Designing a minibinder against a rhodanese domain

The target is a rhodanese domain-containing protein from the fungal group leotiomyceta. Its site combines a helical surface rich in nonpolar side chains with a neighbouring strand and loops bearing acidic and aromatic residues.

Target sequence: MSTISLANLQRISAKDLSEMLLTQQAAATDPTVAVVDVRDDDYLGGHIKGGINMPSATLDVMMPTLVRRMQDKKTVVFHCALSQQRGPSAALKYLRERDQMLRRENPAELANQTVYVLDLGFSGWQQTYGEDERLTEGYSKELWQSGF

Starting design, a 64-residue minibinder: SREEYERMHARLVEILDQQDALKKAPKSAATRRRAKELLAQMNSTVAQMKAYRRQHPELGLHFQ

The two are predicted to dock like this:
Amino acid sequence: MSTISLANLQRISAKDLSEMLLTQQAAATDPTVAVVDVRDDDYLGGHIKGGINMPSATLDVMMPTLVRRMQDKKTVVFHCALSQQRGPSAALKYLRERDQMLRRENPAELANQTVYVLDLGFSGWQQTYGEDERLTEGYSKELWQSGF
Amino acid sequence: SREEYERMHARLVEILDQQDALKKAPKSAATRRRAKELLAQMNSTVAQMKAYRRQHPELGLHFQ
Repeated sequence: MSTISLANLQRISAKDLSEMLLTQQAAATDPTVAVVDVRDDDYLGGHIKGGINMPSATLDVMMPTLVRRMQDKKTVVFHCALSQQRGPSAALKYLRERDQMLRRENPAELANQTVYVLDLGFSGWQQTYGEDERLTEGYSKELWQSGF
Repeated sequence: SREEYERMHARLVEILDQQDALKKAPKSAATRRRAKELLAQMNSTVAQMKAYRRQHPELGLHFQ
């Protein structure tokens, strides 16, 4: 069994994630790609359409629930504002919790689930996809231009 | 007890649902005040759950 560590976390580019989400939208089937935004009070200026916000401050106690909620997803993508600290930490916690659930219950769906960190976070995403209403909701170009 | 921890968890889930609903509402001074209240409740509930886990390791409560 491979070691679960920050060094082994897989990253996905905004371009590749956008293609996954658009492909999912065109298929008109139940979503199998989940986006988990772990921003806290900085959850501002827009978010990826269809994603959920699970504040990083809650993850120590919410991670088991999150893994159970994601059981039917083939792909789970974590991010924060920059994906330098909170996003990678959330993905690592998720993988460790998933490993414990697999050992205890061995659910088949989780064994084949891929977990990514969105490279460059929402800050990177909004530069390309912020104004793309198929992919981003609640975008505030003004806020991002202010340098907040 | 495990039931006490589960009640705290359910409260946290409800707080998170209320935050989500508030983010969808029109922004106002009232919604900003409510957001501050919900954030304080969230942080307090998380702290209570973490403390409860530390005080009751025999219960095998989860762990991050």

All structures and binding outcomes here are computed predictions, not measurements.

The binder's first helix lies against target P55, M62 and T65, its second against target P55, T58, D60 and V61, and its tail loop reaches target P64 and E97. Each variant is made from the baseline, the best design so far. Substitutions always refer to the binder.

1. L16→H, N43→E and Q64→N. In the starting design, L16 rests on target P55 and M62, N43 grazes target A57, and Q64 hydrogen-bonds to target E97. Predicted annotation: strongly affinity-reducing. No reliable complex emerges, possibly because histidine is too polar for leucine's nonpolar surroundings.

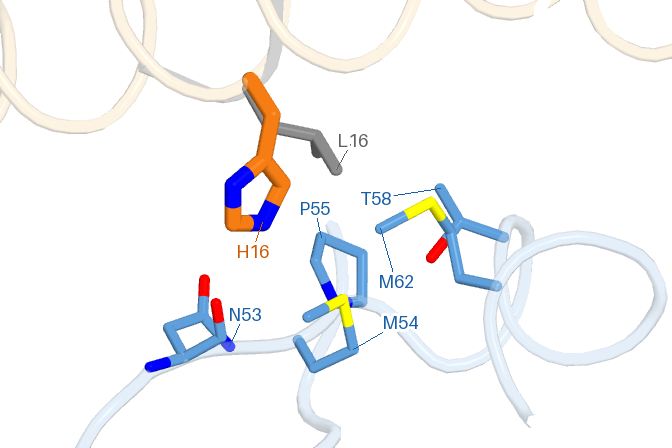
L16→H overlaid on the baseline pose near target P55 and M62, with the old side chain gray, the new one orange and target residues blue. In every panel, a dashed line is a polar contact in that particular model; some don't hold up in repeat predictions, and the text doesn't count them.

2. V46→N, F63→K and Q64→F. V46, in the second helix, sits against target T58, while F63 brushes target E97 and Q64 bonds to it. The predicted takeaway: binding deteriorates. N46 hydrogen-bonds to the backbone of target A57, K63 makes only light contacts, and the F64 backbone bonds to target R68. These bonds may not repay the lost valine packing.

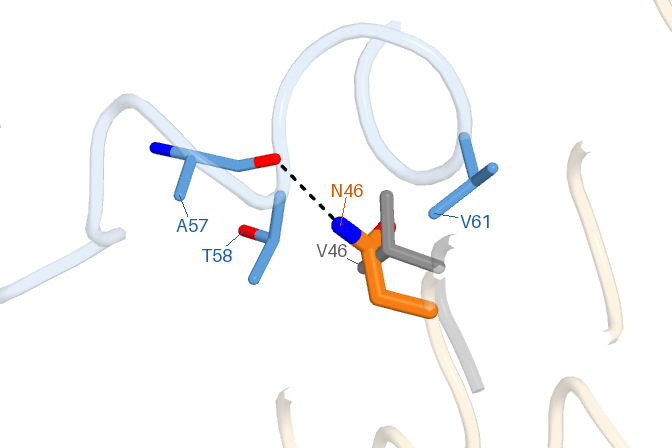
V46→N beside target A57, T58 and V61.

3. V46→Y alone replaces the valine on target T58. Following this substitution, the binder is predicted to bind far more weakly. It cannot be placed with confidence, which suggests that there is too little room here for a tyrosine ring.

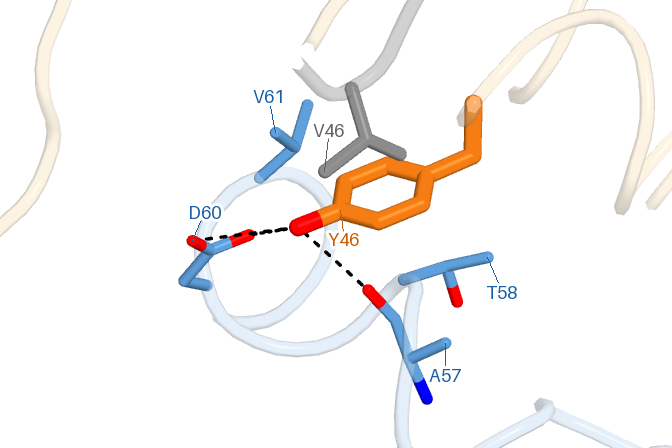
V46→Y beside target A57, T58, D60 and V61.

4. L12→K changes a first-helix leucine lying against target M62. Its computed annotation is strongly affinity-reducing. No dependable pose is found, probably because burying a charge beside methionine costs hydration and offers no partner in return.

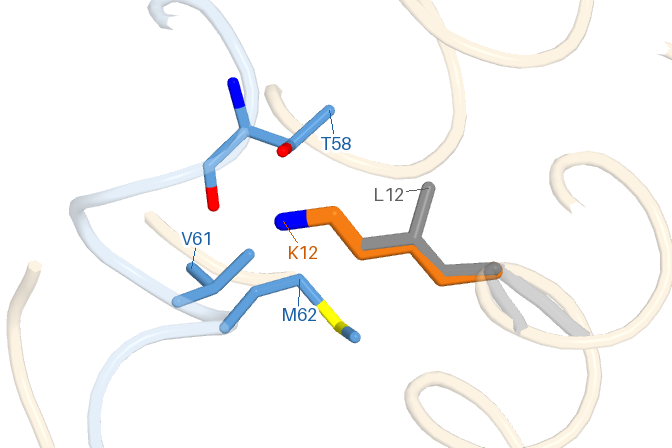
L12→K overlaid on the baseline pose near target T58, V61 and M62.

5. Q19→M, R53→F and H62→Y. Q19 has no stable contact, R53 hydrogen-bonds to the backbone of target D60, and H62 leans on target P64. The takeaway is that predicted binding deteriorates. Neither M19 nor F53 engages the target steadily, Y62 only skims target P64, and binder H9 loses its packing against target T65. Several small losses may add up.

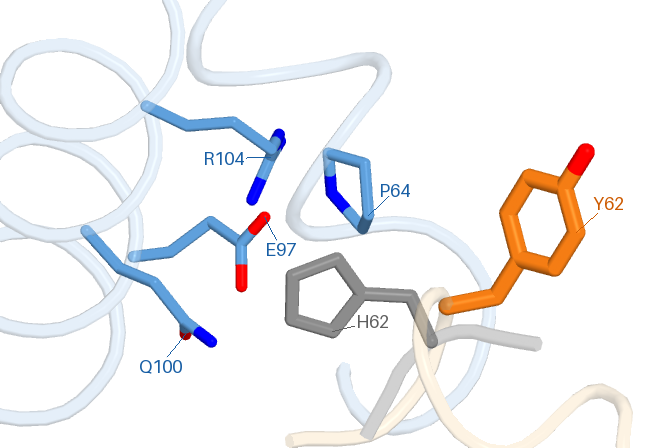
H62→Y beside target P64, E97, Q100 and R104.

6. N43→I, V46→D and Q64→R. The old residues respectively graze target A57, cover target T58 and bond to target E97. With these changes, the binder is expected to bind much more weakly. No credible complex results, and a buried aspartate at the sensitive position 46 is a plausible cause.

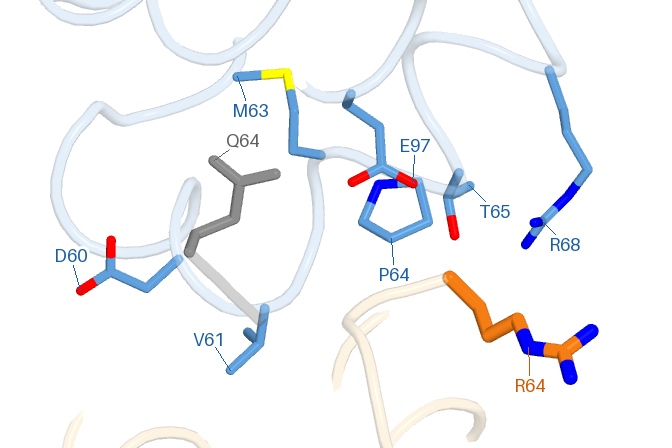
Q64→R overlaid on the baseline pose near target P64, R68 and E97.

7. M49→F, R53→L and Q64→K. M49 lies on target V61, while R53 and Q64 bond to target D60 and E97. Modelled annotation: strongly affinity-reducing. The binding geometry is uncertain. A rigid ring may not fit where flexible methionine does, though that change is not isolated.

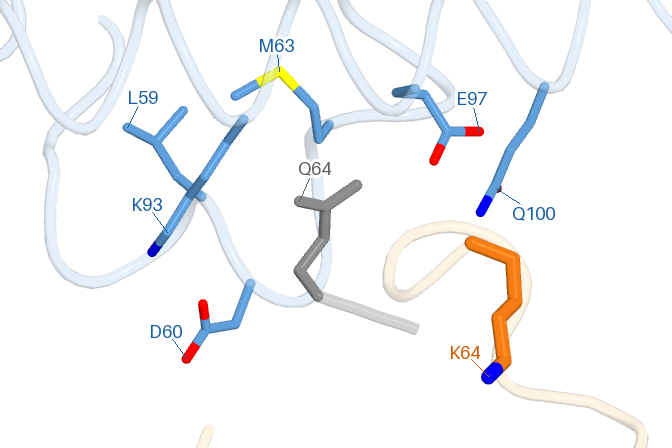
Q64→K overlaid on the baseline pose near target D60, K93 and E97.

8. N43→Y changes a second-helix asparagine that just reaches target A57. Here the takeaway is that predicted binding improves. The tyrosine packs against that alanine, and its longer, broader side chain probably covers surface that asparagine leaves open. This variant becomes the baseline.

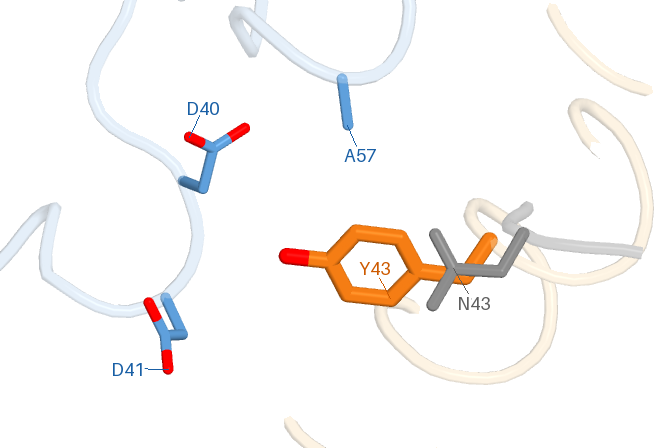
N43→Y beside target D40, D41 and A57.

9. V13→M, L16→P and H62→Y. V13 and L16 meet target M62, L16 also meets target P55, and H62 now only brushes target P64. After these substitutions, modelled binding is far weaker. There is no trustworthy pose. Proline, which lacks a backbone amide hydrogen, likely distorts the first helix.

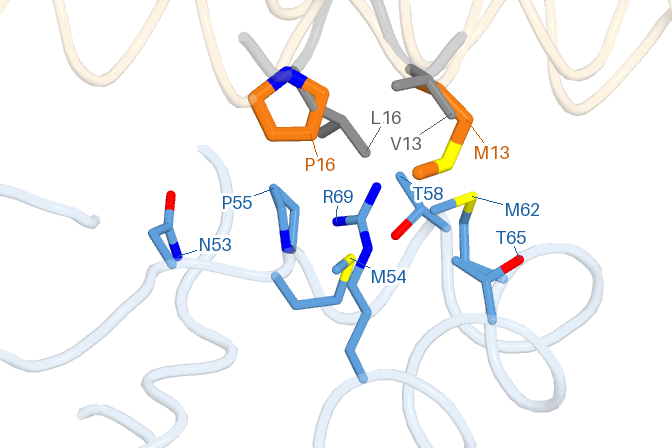
L16→P and V13→M overlaid on the baseline pose near target P55, M62 and T65.

10. Q19→Y, R53→F and H62→L. Q19 and H62 lightly touch target P55 and P64 respectively, and R53 bonds to target D60. The predicted annotation is strongly affinity-reducing. Y19 packs against target N53, binder L16 gains target M54, and the Q64 backbone bonds to target R104, but F53 and L62 hold no lasting contact. The contacts do not readily explain so large a drop.

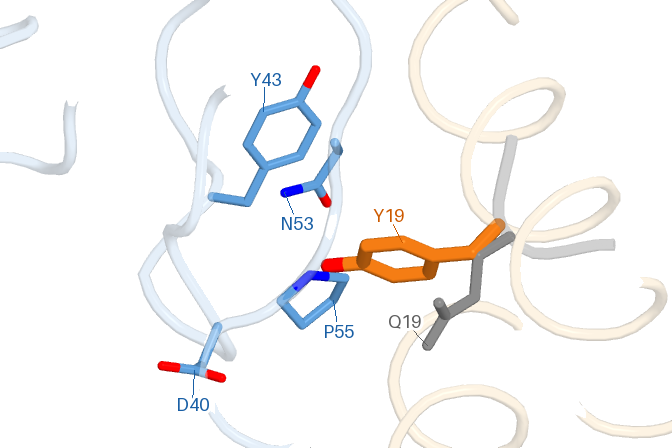
Q19→Y beside target D40, Y43, N53 and P55.

11. K23→R, Y43→N and R53→L. K23 rests on the target's own Y43, binder Y43 covers target A57, and R53 bonds to target D60. The computed takeaway: binding holds about steady, and the baseline stays. R23 keeps the tyrosine contact and adds packing and a hydrogen bond with target N53. N43 and L53 merely graze the target, and binder L39 leaves target D41. Arginine may be offsetting the loss of the binder's tyrosine.

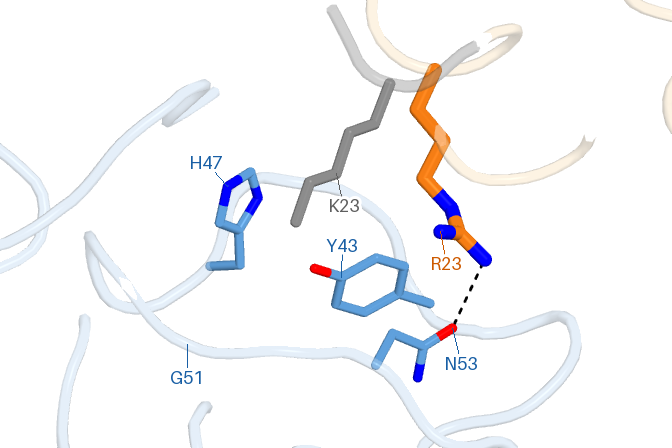
K23→R beside target Y43, H47 and N53.

12. H9→Y, M42→L and Y43→N. H9 touches target M62 and hydrogen-bonds to target T65, M42 spans target P55 and T58, and binder Y43 covers target A57. This binder is predicted to bind far more weakly. No convincing pose appears, perhaps because reshaping two central contacts compounds the removal of a useful tyrosine.

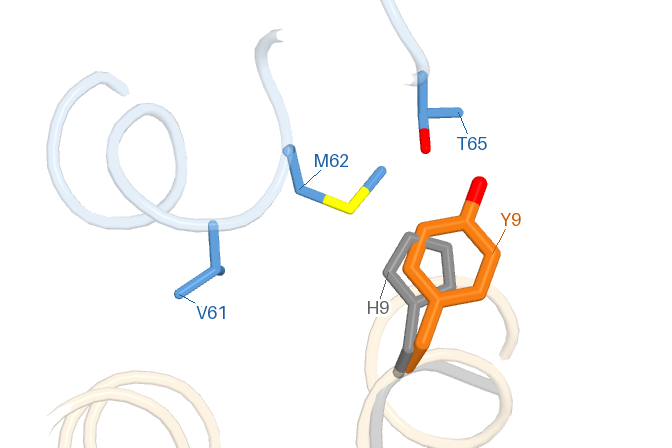
H9→Y overlaid on the baseline pose near target V61, M62 and T65.

13. R53→L, H62→M and F63→S. R53 bonds to target D60, while H62 and F63 skim target P64 and Q100. Computed annotation: roughly affinity-neutral, leaving the baseline unchanged. L53 brushes target V61, M62 of the binder brushes target R104, and S63 makes similarly faint contacts. The arginine's hydrogen bond therefore seems dispensable.

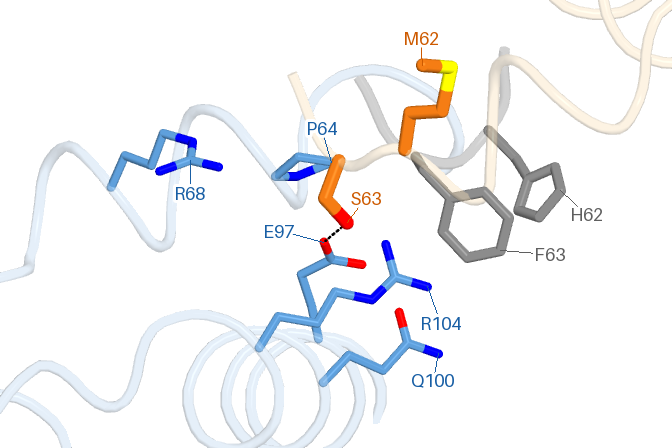
F63→S and H62→M beside target P64, R68, E97 and R104.

14. L12→I, L39→F and Y43→S. L12 sits on target T58 and M62, L39 on target D41, and binder Y43 on target A57. The takeaway: modelled binding deteriorates. F39 adds target D40 and binder V46 gains target V61, but I12 keeps only target M62, binder V13 loses that methionine, and S43 disengages. The lost packing apparently outweighs the gains.

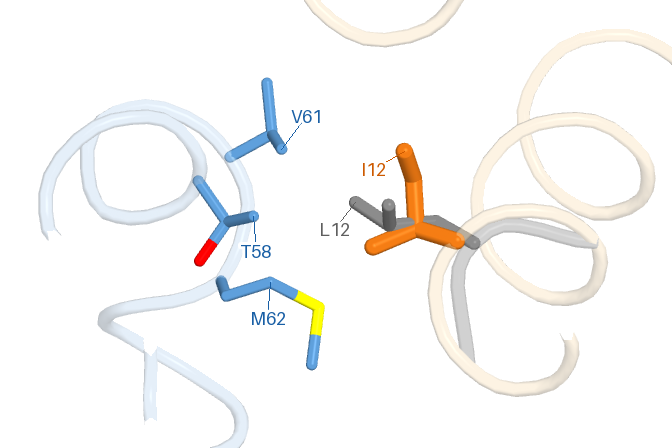
L12→I beside target T58, V61 and M62.

15. E14→R, K23→R and F63→A. E14 has no stable contact, K23 rests on target Y43, and F63 grazes target Q100. Following these substitutions, the binder is predicted to bind more strongly, and all three carry forward. R23 stays on target Y43, while R14 and A63 have no steady partner. The contacts leave the gain unexplained, although arginine's flat guanidinium group may suit the aromatic ring.

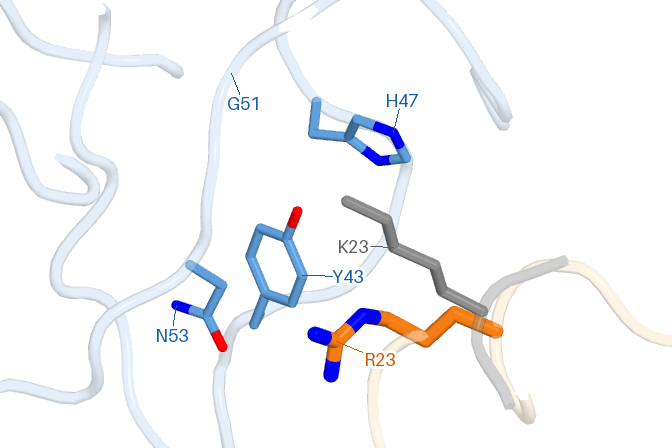
K23→R beside target Y43, H47, G51 and N53.

16. L12→E, M42→D and Y43→F. Together, L12 and M42 cover target P55, T58 and M62, and binder Y43 meets target A57. The expected annotation is strongly affinity-reducing. No reliable arrangement is found. Two carboxylates facing a largely nonpolar patch are a likelier cause than the missing tyrosine hydroxyl.

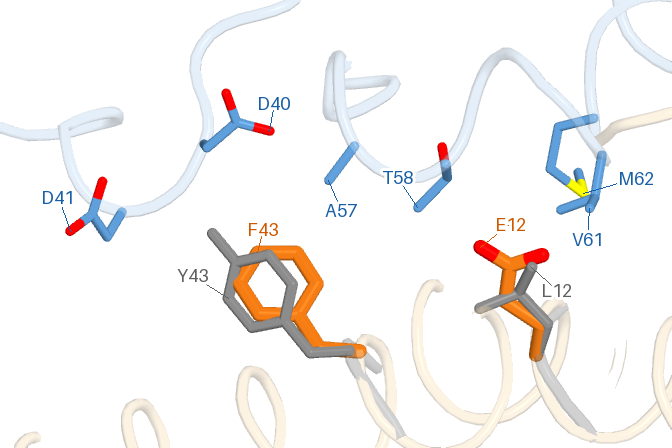
Y43→F and L12→E overlaid on the baseline pose near target D40, A57, T58 and M62.

17. H9→R, V13→I and R23→K. H9 packs against target M62 and T65 and bonds to the latter, V13 meets target M62, and R23 lies on target Y43. The predicted takeaway: binding deteriorates sharply. R9 and I13 still touch the methionine, but R9 trades target T65 for a bond to the backbone of target V61. K23 adds a bond to target N53. Binder L39 loses target D41, and binder K50 loses its salt bridge with target D60, suggesting that the second helix shifts too.

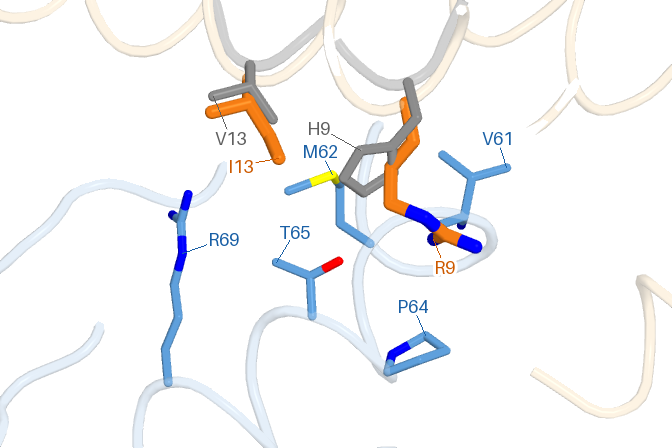
H9→R and V13→I beside target V61, M62 and T65.

18. R23→K, H62→Y and A63→F. R23 lies on target Y43, H62 skims target P64 and E97, and A63 has no steady partner. With these substitutions, expected binding is weaker. K23 packs against target Y43 and H47 and hydrogen-bonds to the tyrosine, while neither new ring holds a contact. The contacts offer no clear reason, but two of these changes reverse parts of variant 15.

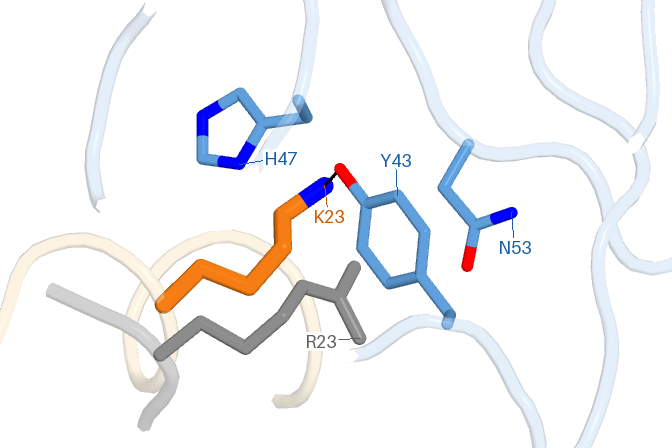
R23→K beside target Y43, H47 and N53.

19. A35→F, G60→L and Q64→P. Neither A35 in the second helix nor G60 in the tail holds a contact, and the Q64 backbone bonds to target R68. Predicted annotation: affinity-enhancing, so all three are kept. F35 packs against target D41 and Y43, L60 stays unengaged, and the backbone of binder P64 bonds to target T65 and R68. Binder A63 gains target P64, while binder H9 and V13 lose target M62. The ring may extend the interface and proline may steady the tail, but their effects cannot be separated.

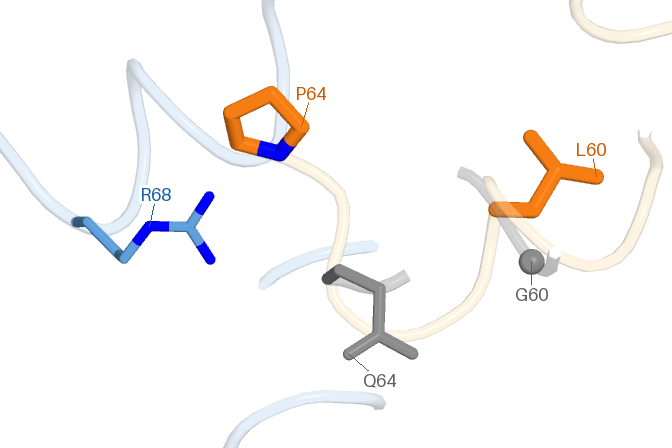
Q64→P and G60→L near target R68, with the earlier binder overlaid on the variant's pose.

Variant 19 is the best design overall, with a confidently modelled interface and far better predicted binding than the start. It carries E14→R, K23→R, A35→F, N43→Y, G60→L, F63→A and Q64→P.

Final sequence: SREEYERMHARLVRILDQQDALRKAPKSAATRRRFKELLAQMYSTVAQMKAYRRQHPELLLHAP

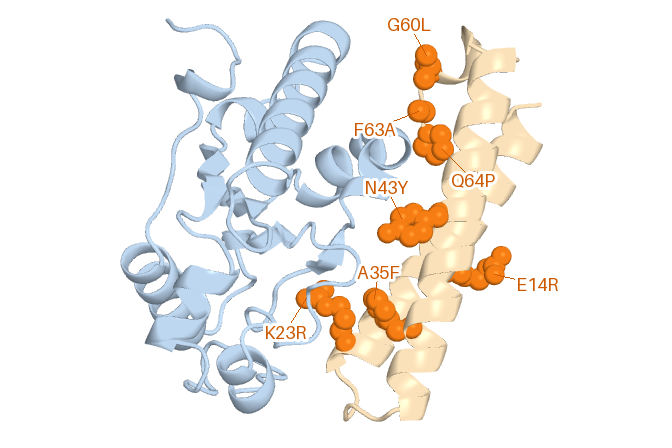
The final complex, with the target pale blue, the binder pale orange and side chains that differ from the start as orange spheres.

The predictions favor a nonpolar centre, with binder L12, L16, M42, V46 and M49 covering target P55, T58, V61 and M62. Beside it, binder H9 hydrogen-bonds to target T65 and binder K50 pairs with target D60. At the rim they favor broad, flat side chains: most clearly tyrosine at 43, which ends up on target A57 and bonded to target D40, and, with less certainty, F35 and R23 against target Y43. The favored tail ends in alanine and proline and grips target T65 and R68 through its backbone.

The clearest things to avoid are charge at binder position 12 and a bulky ring at 46. Combined substitutions also argue against polar residues at 16, 42 and 46, proline within the first helix, larger replacements for H9, and phenylalanine at 53.